Substitutions in a minibinder against a serine/threonine phosphatase

The target was serine/threonine-specific protein phosphatase 1 from Enterobacterales.

Target sequence: MDKPIPMTPIIYQRIDGAEYRHIYVVGDLHGCLSMLEEQLARVRFDAASDLLLSVGDLADRGPDCIGCLALIDEPWFICARGNHEQMAIDALNETNIERWLRNGGEWFYALEGEREVEARRLIHKTNQLPHVIEISTSQGIVVVAHADYTSDHYEFGKPLDGYQVIWNRDRVNNALAGRYQEISGAKAFYFGHTPVEHPQVFANQHYIDTGAVFGGYLTLQQIQ

Starting binder sequence: MFDFDVDEDKIARLANKGNFRELLEYLAEHNEELRKEYEKVKDWPETKLFFFFVRLFGDPFIDF

Folding the sequences together gives this model.
Amino acid sequence: MDKPIPMTPIIYQRIDGAEYRHIYVVGDLHGCLSMLEEQLARVRFDAASDLLLSVGDLADRGPDCIGCLALIDEPWFICARGNHEQMAIDALNETNIERWLRNGGEWFYALEGEREVEARRLIHKTNQLPHVIEISTSQGIVVVAHADYTSDHYEFGKPLDGYQVIWNRDRVNNALAGRYQEISGAKAFYFGHTPVEHPQVFANQHYIDTGAVFGGYLTLQQIQ
Amino acid sequence: MFDFDVDEDKIARLANKGNFRELLEYLAEHNEELRKEYEKVKDWPETKLFFFFVRLFGDPFIDF
Repeated sequence: MDKPIPMTPIIYQRIDGAEYRHIYVVGDLHGCLSMLEEQLARVRFDAASDLLLSVGDLADRGPDCIGCLALIDEPWFICARGNHEQMAIDALNETNIERWLRNGGEWFYALEGEREVEARRLIHKTNQLPHVIEISTSQGIVVVAHADYTSDHYEFGKPLDGYQVIWNRDRVNNALAGRYQEISGAKAFYFGHTPVEHPQVFANQHYIDTGAVFGGYLTLQQIQ
Repeated sequence: MFDFDVDEDKIARLANKGNFRELLEYLAEHNEELRKEYEKVKDWPETKLFFFFVRLFGDPFIDF
């Protein structure tokens, strides 16, 4: 007799990539807006025809947290929910404020006036962000999530533990130790969260958090 | 990997500000095993010290 495991419903978003010319995926931002602008200029990103997907972690630690959060208002930017978005949401609901502060949330509590109002609006809006993005591309189905897709078989809408999807490091740590396999059901998966020196590919999982805020660089990869 | 009796709030402040040289020096004062490993890399640039830190400590010190 199996005991049920409580699972928090997660939000999936499906995107038809055929609506866009080029599609890019970017690693954790952590307020590094200028680095993103450099990468978009390098590829001559066209906001009218191209799409940028983000693995999440838009704010905390870096120099322009509000500027990175404001990207969620742009129609050319679609973002997976990261653990730093969830910590901010929880803190604004007066839950685990100290956890957010220990993880770089102090910038928010230094805000005053219109900047505080705008930051609160943006953080509240991140509660609508999907945990898992599925996008159909010319190369096949691509999946974006912040940390991991915690199953070896992808299916749109599959219930997963949302905490693990945005926090888990077991898959990437196993992969770095040489233990990995495909996740069936999609062509490729893109994850951030765990910093790596250079982008890593293990079977069909791509880890693209290259430590932008900590002196690394910002990875922007074209998937269409 | 390492057992520390240290101020966790100081660790978080240093890590969030990217002060990984100071962070590693503080931790090395409290753990001889880490002191030995840090001595091998102490002259590295700050960026390399960040990835050294991540390899040794992982997420408990980066996202608490």

All structures and binding outcomes here were computed, and none was measured.

The first variant was K48->S, at a lysine in the binder's fourth helix with no steady target contact. Predicted binding was unchanged, and the starting design remained the parent. The variant could not be placed confidently on the target, so the serine's contacts were unknown.

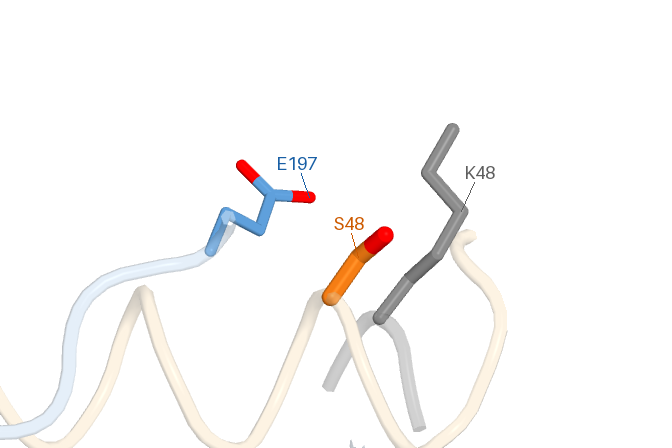
K48->S near target E197, with the old side chain in gray, the new one in orange and target residues in blue. Only one of the repeated predictions is pictured each time, with dashes for its possible hydrogen bonds; only those that persist from model to model count as bonds in the text.

F20->V changed a second-helix phenylalanine that lay against target F214. This was a poorer predicted binder, with no reliable pose. Valine probably lacked the reach and flat face needed to cover an aromatic ring.

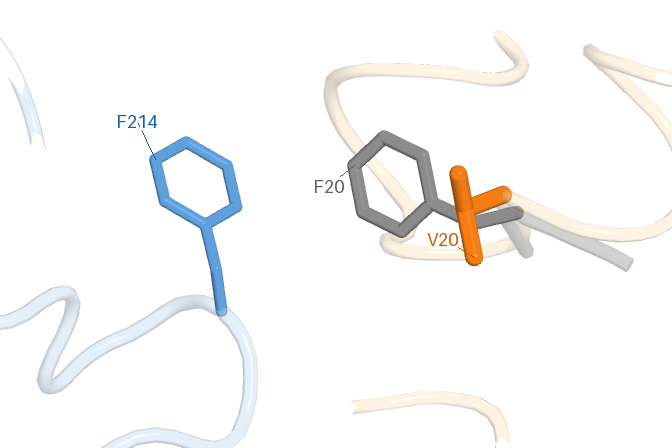
F20->V beside target F214.

K36->E reversed a charge in the third helix, where the lysine had no lasting contact with the target. It was predicted to stabilize the complex and became the parent. E36 made no contact either, but binder D63 lost an unfavorable approach to target D57, along with a salt bridge to target R61 and a hydrogen bond to target N83. Relief of that repulsion may have helped, though the link to position 36 was unclear.

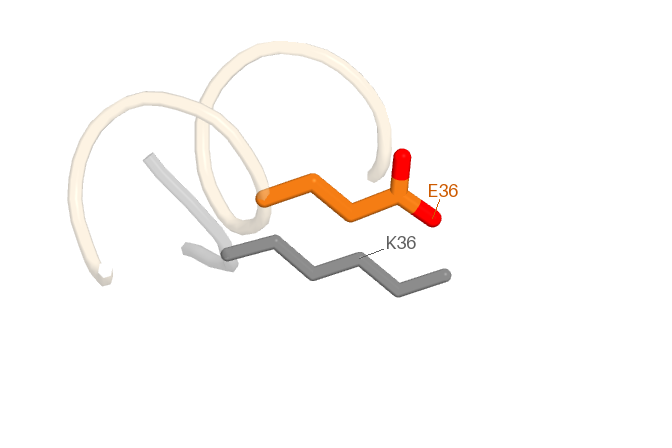
K36->E, with no target residue close enough to draw.

F20->M replaced the ring on target F214 with a flexible chain. Predicted binding was reduced. M20 did not hold the contact, and binder F64 came away from target R102. Together with the valine result, this suggested that hydrophobicity alone was not enough here.

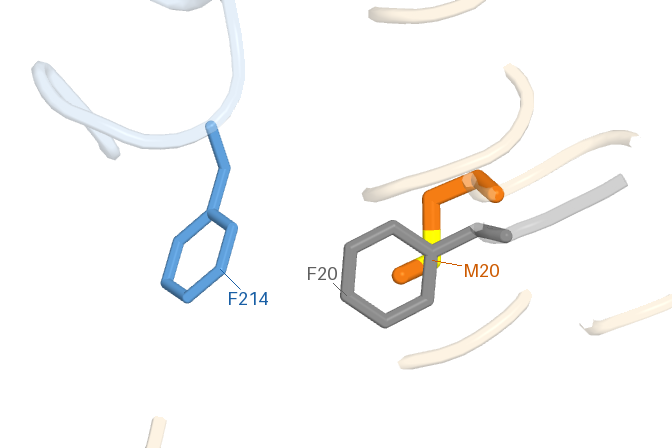
F20->M beside target F214.

A15->S and F51->Y came together. A15, in the first helix, grazed target F214, while F51, in the fourth, rested on target P195, V196 and E197. The result was a large predicted loss, with no dependable pose. Each substitution added a hydroxyl that could be costly to bury, but the pairing hid which mattered.

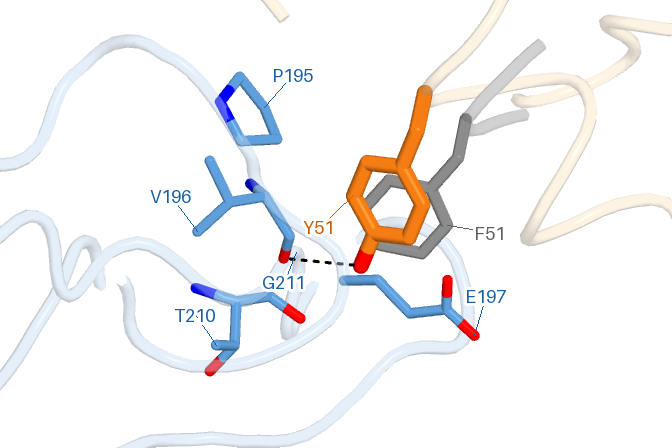
F51->Y with target P195, V196, E197, T210 and G211.

D59->N and I62->F altered the binder's C-terminal loop, where D59 formed a salt bridge with target R169 and I62 brushed target R61 and N103. The pair was expected to reduce affinity. N59 still lay against R169 but had no charge to pair with it, and F62 only skimmed N103. The missing salt bridge was a plausible cause, although neither substitution was tested alone.

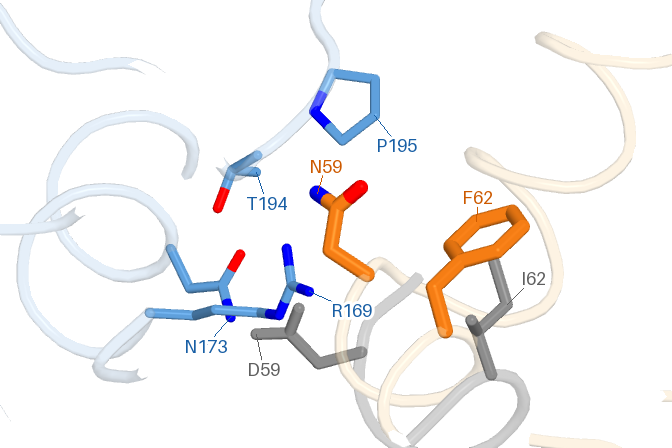
D59->N and I62->F near target R169, N173, T194 and P195, with the old binder laid onto the new pose.

E8->P in the first helix and F53->Y in the fourth replaced residues without steady target contacts. This was a better predicted binder, and both were carried forward. Neither new residue engaged the target, though binder K48 gained a salt bridge to target E197 and binder F64 left target R102. Proline can suit the start of a helix, so an effect on the binder's own shape was possible, but neither substitution could be credited separately.

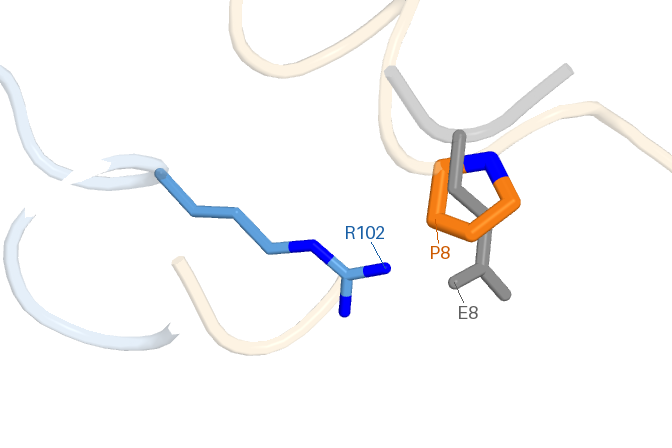
E8->P near target R102.

F51->Y was next made alone, changing the ring on target P195, V196 and E197. Predicted binding held level, and the parent was kept. Y51 retained V196 and E197, gave up P195 and hydrogen-bonded to the backbone of target T210, while binder F50 picked up target G211. The gains and losses apparently balanced. This cast suspicion on A15->S in the earlier pair, although the parent had since changed.

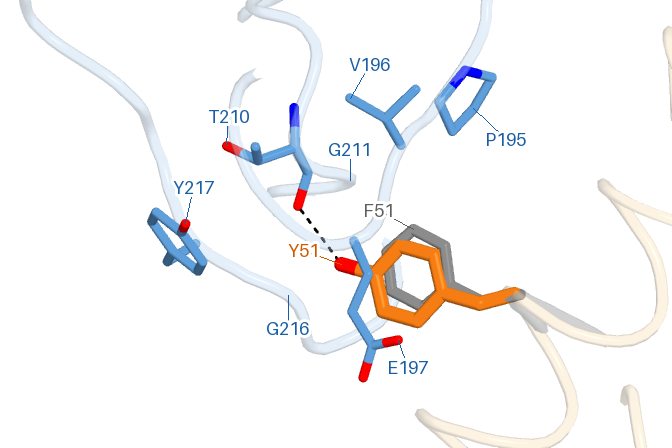
F51->Y among target P195, V196, E197, T210 and G211.

A15->I and N16->D changed neighbors in the first helix. A15 lightly touched target F214, whereas N16 hydrogen-bonded to target R61 and the backbone of R102 and lay against N103. The pair was predicted to destabilize the complex severely, and no trustworthy pose emerged. Isoleucine may have been too bulky, or aspartate may have failed because it cannot donate a hydrogen bond as the amide does.

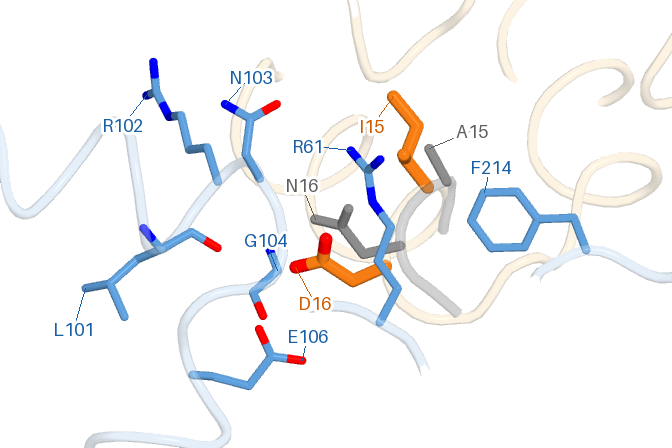
A15->I and N16->D near target R61, R102, N103 and F214, with the variant laid onto the parent's pose.

F51->Y was then combined with F64->Y. F51 sat on target P195, V196 and E197, and the terminal F64 made only glancing contact with target R61. Predicted binding was sharply reduced, and the pose was uncertain. Since F51->Y alone had been neutral in this parent, F64->Y or the combination was implicated. The faint contact of F64 did not explain so large an effect.

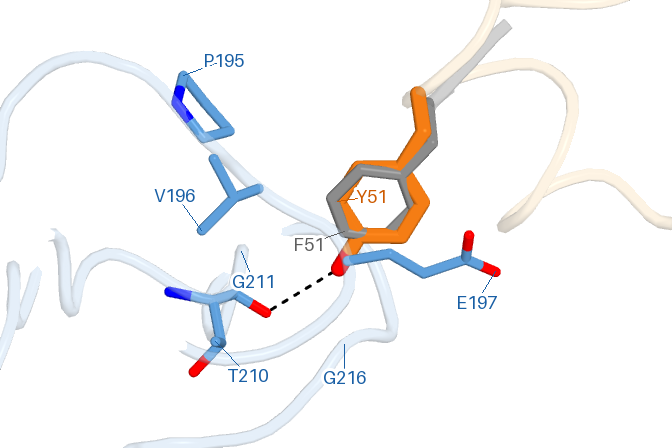
F51->Y with target P195, V196, E197, T210 and G211.

F50->T shrank a fourth-helix residue that lay across target P195 and F214. The outcome was a predicted loss. T50 kept only F214 and the binder shifted, breaking the hydrogen bond from binder T47 to the backbone of target G215 and the salt bridge from binder K48 to target E197. The large ring probably seated the helix by spanning both hydrophobic residues.

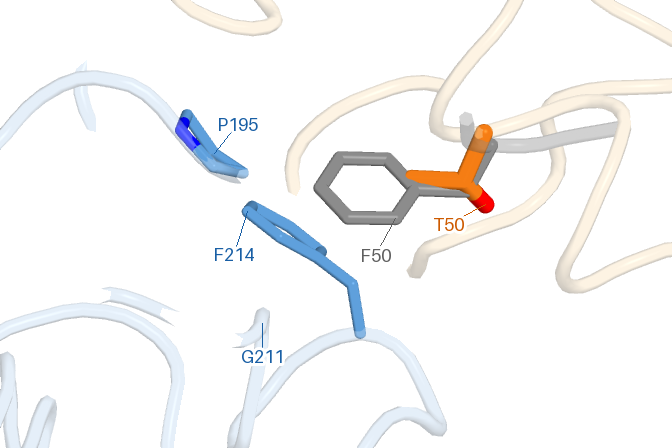
F50->T near target P195, G211 and F214.

F51->W enlarged the ring on target P195, V196 and E197. Expected affinity stayed about the same, so it was not adopted. W51 kept those contacts and reached target T210 and G211, but binder V54 lost target P195 and the K48 salt bridge broke. The site seemed to accommodate a larger aromatic without rewarding it.

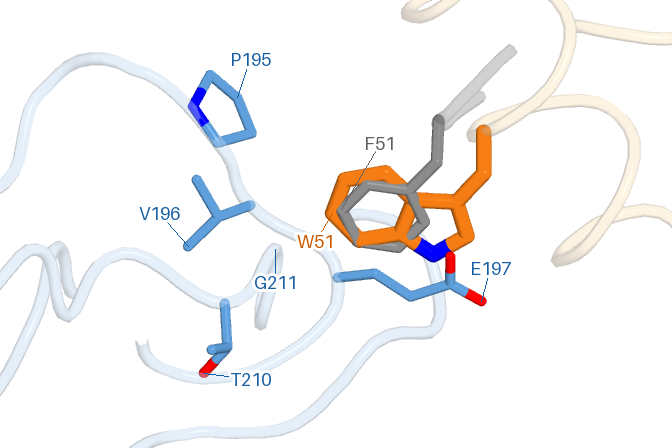
F51->W against target P195, V196, E197, T210 and G211.

N19->D, in the loop after the first helix, and F57->I, in the fourth helix, replaced binder residues with no persistent target contact. The pair was expected to enhance affinity and became the parent. Both positions stayed out of contact, but the backbone of binder F64 gained hydrogen bonds to target N83, R169 and H193, while K48 let go of target E197. Better seating of the C-terminus was a possible reason, with neither substitution isolated.

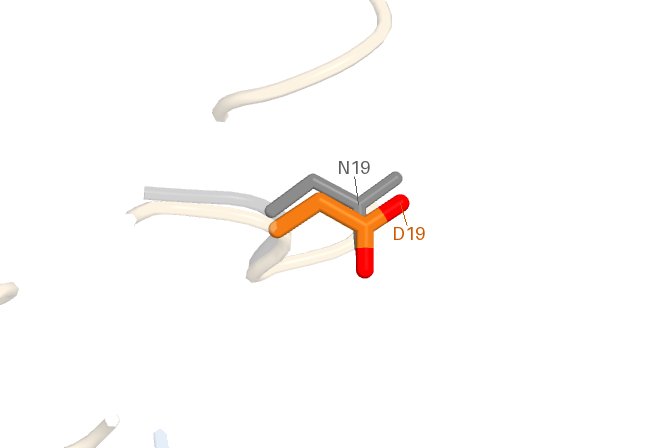
N19->D, with no target residue close enough to draw.

T47->P changed a fourth-helix threonine that touched target G215 and hydrogen-bonded to its backbone. Predicted binding did not appreciably change, and the parent stood. P47 stayed against G215 without the hydrogen bond, and binder F64 lost target F214. A close fit may have mattered more here than the hydroxyl.

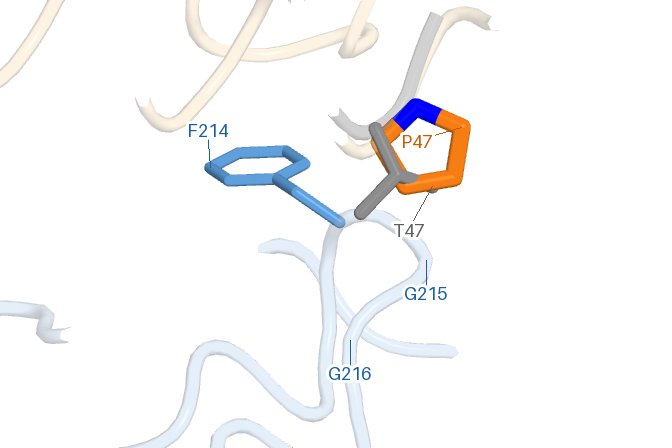
T47->P beside target F214, G215 and G216.

R55->E reversed the charge of a fourth-helix arginine that hydrogen-bonded to the backbone of target P195. This was a far poorer predicted binder. E55 made no steady contact. Glutamate cannot donate to a backbone carbonyl, and it may also have been repelled by nearby target E197.

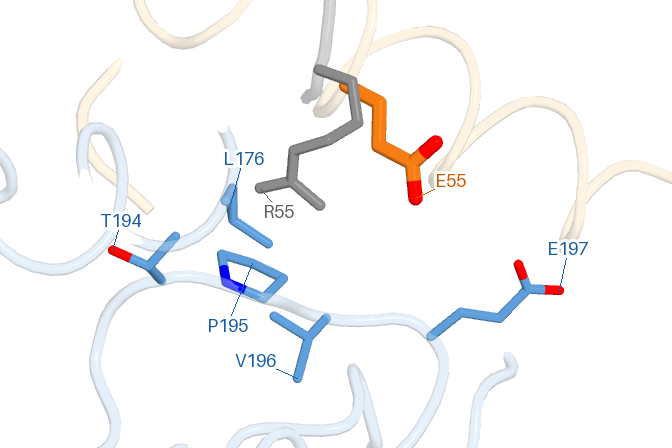
R55->E near target L176, T194, P195, V196 and E197.

P60->E replaced a proline in the C-terminal loop that had no regular target contact. It gave a predicted gain and was carried forward. E60 made no steady contact either, so the contacts offered no explanation. A freer loop, or extra negative charge near an arginine-rich site, might have contributed.

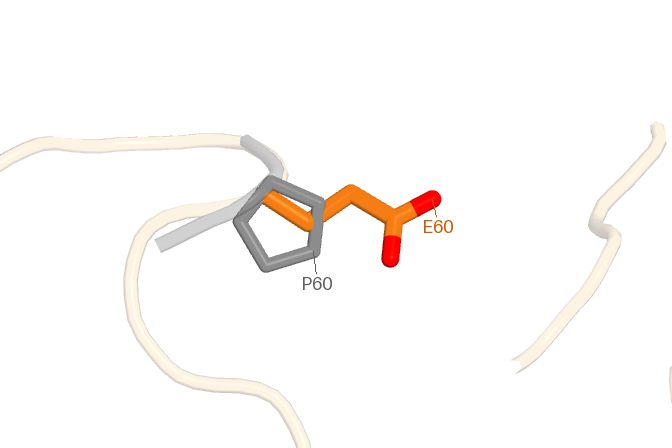
P60->E, with no target residue close enough to draw.

N16->Y and G18->W introduced large aromatics. N16 hydrogen-bonded to target R61 and the backbone of R102 and touched N103, while G18, in the following loop, just reached target F214. The pair was expected to reduce affinity greatly. Y16 lay on target L101 without those hydrogen bonds, and W18 leaned on R61 and F214. Binder A12 lost R102, while binder F64 gained packing on target R169. The added bulk apparently could not replace the polar fit, though either substitution may have been responsible.

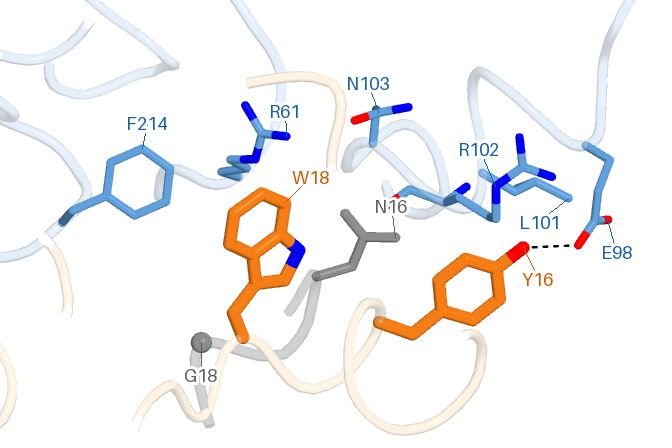
N16->Y and G18->W near target R61, L101, R102, N103 and F214, with the old binder laid onto the new pose.

N16->G simply removed the side chain that met target R61, R102 and N103. Predicted binding was reduced. G16 held no contacts, and binder F64 traded its backbone hydrogen bond to target R169 for one to target H84, still resting against R169. This supported a role for the asparagine's hydrogen bonds, although glycine may also have loosened the helix.

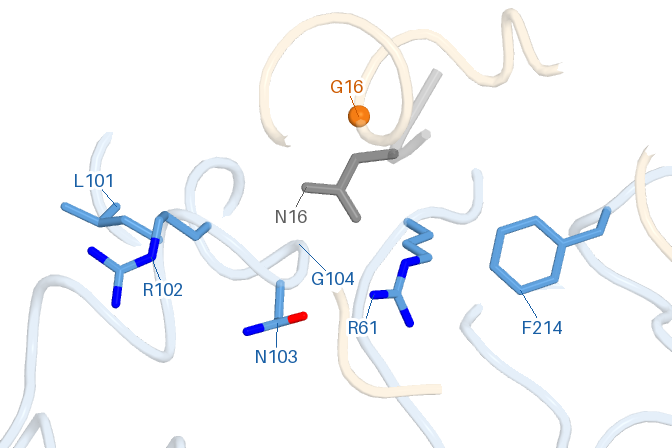
N16->G near target R61, R102, N103 and G104.

The best design overall carried E8->P, N19->D, K36->E, F53->Y, F57->I and P60->E. It was a far better predicted binder than the start and had a confidently modelled interface, yet none of its substituted residues steadily touched the target.

Final binder sequence: MFDFDVDPDKIARLANKGDFRELLEYLAEHNEELREEYEKVKDWPETKLFFFYVRLIGDEFIDF

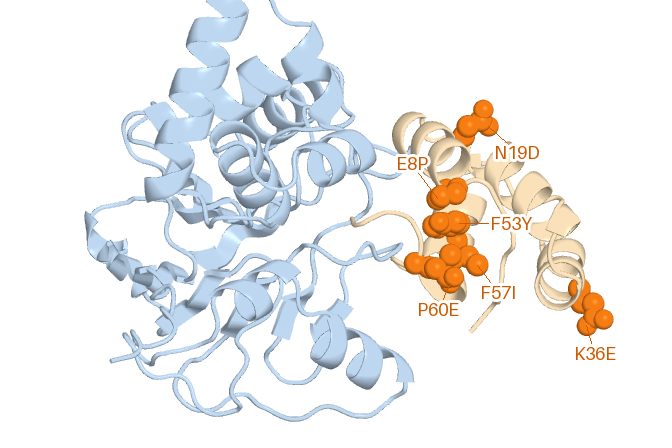
The final complex, with the target in pale blue, the binder in pale orange and side chains that differ from the start as orange spheres.

On the target's hydrophobic patch, the predictions favored phenylalanine at binder position 20 against target F214 and at 50 across target P195 and F214, with binder V54 also on P195. Position 51 accepted phenylalanine, tyrosine or tryptophan against target V196 and E197, and position 47 accepted threonine or proline against target G215.

On the polar side, they favored asparagine at 16 for target R61, R102 and N103, with binder A12 resting on R102. Arginine was preferred to glutamate at 55, and aspartate was probably preferred at 59, opposite target R169. In the final model, binder D63 paired with target R99, and the backbone of binder F64 bonded to target N83, R169 and H193.

The predictions argued against losing the rings at 20 or 50, replacing N16 or making 55 acidic, and less certainly against changing A15 or putting tyrosine at 64. They favored preserving these contact residues and varying the positions around them.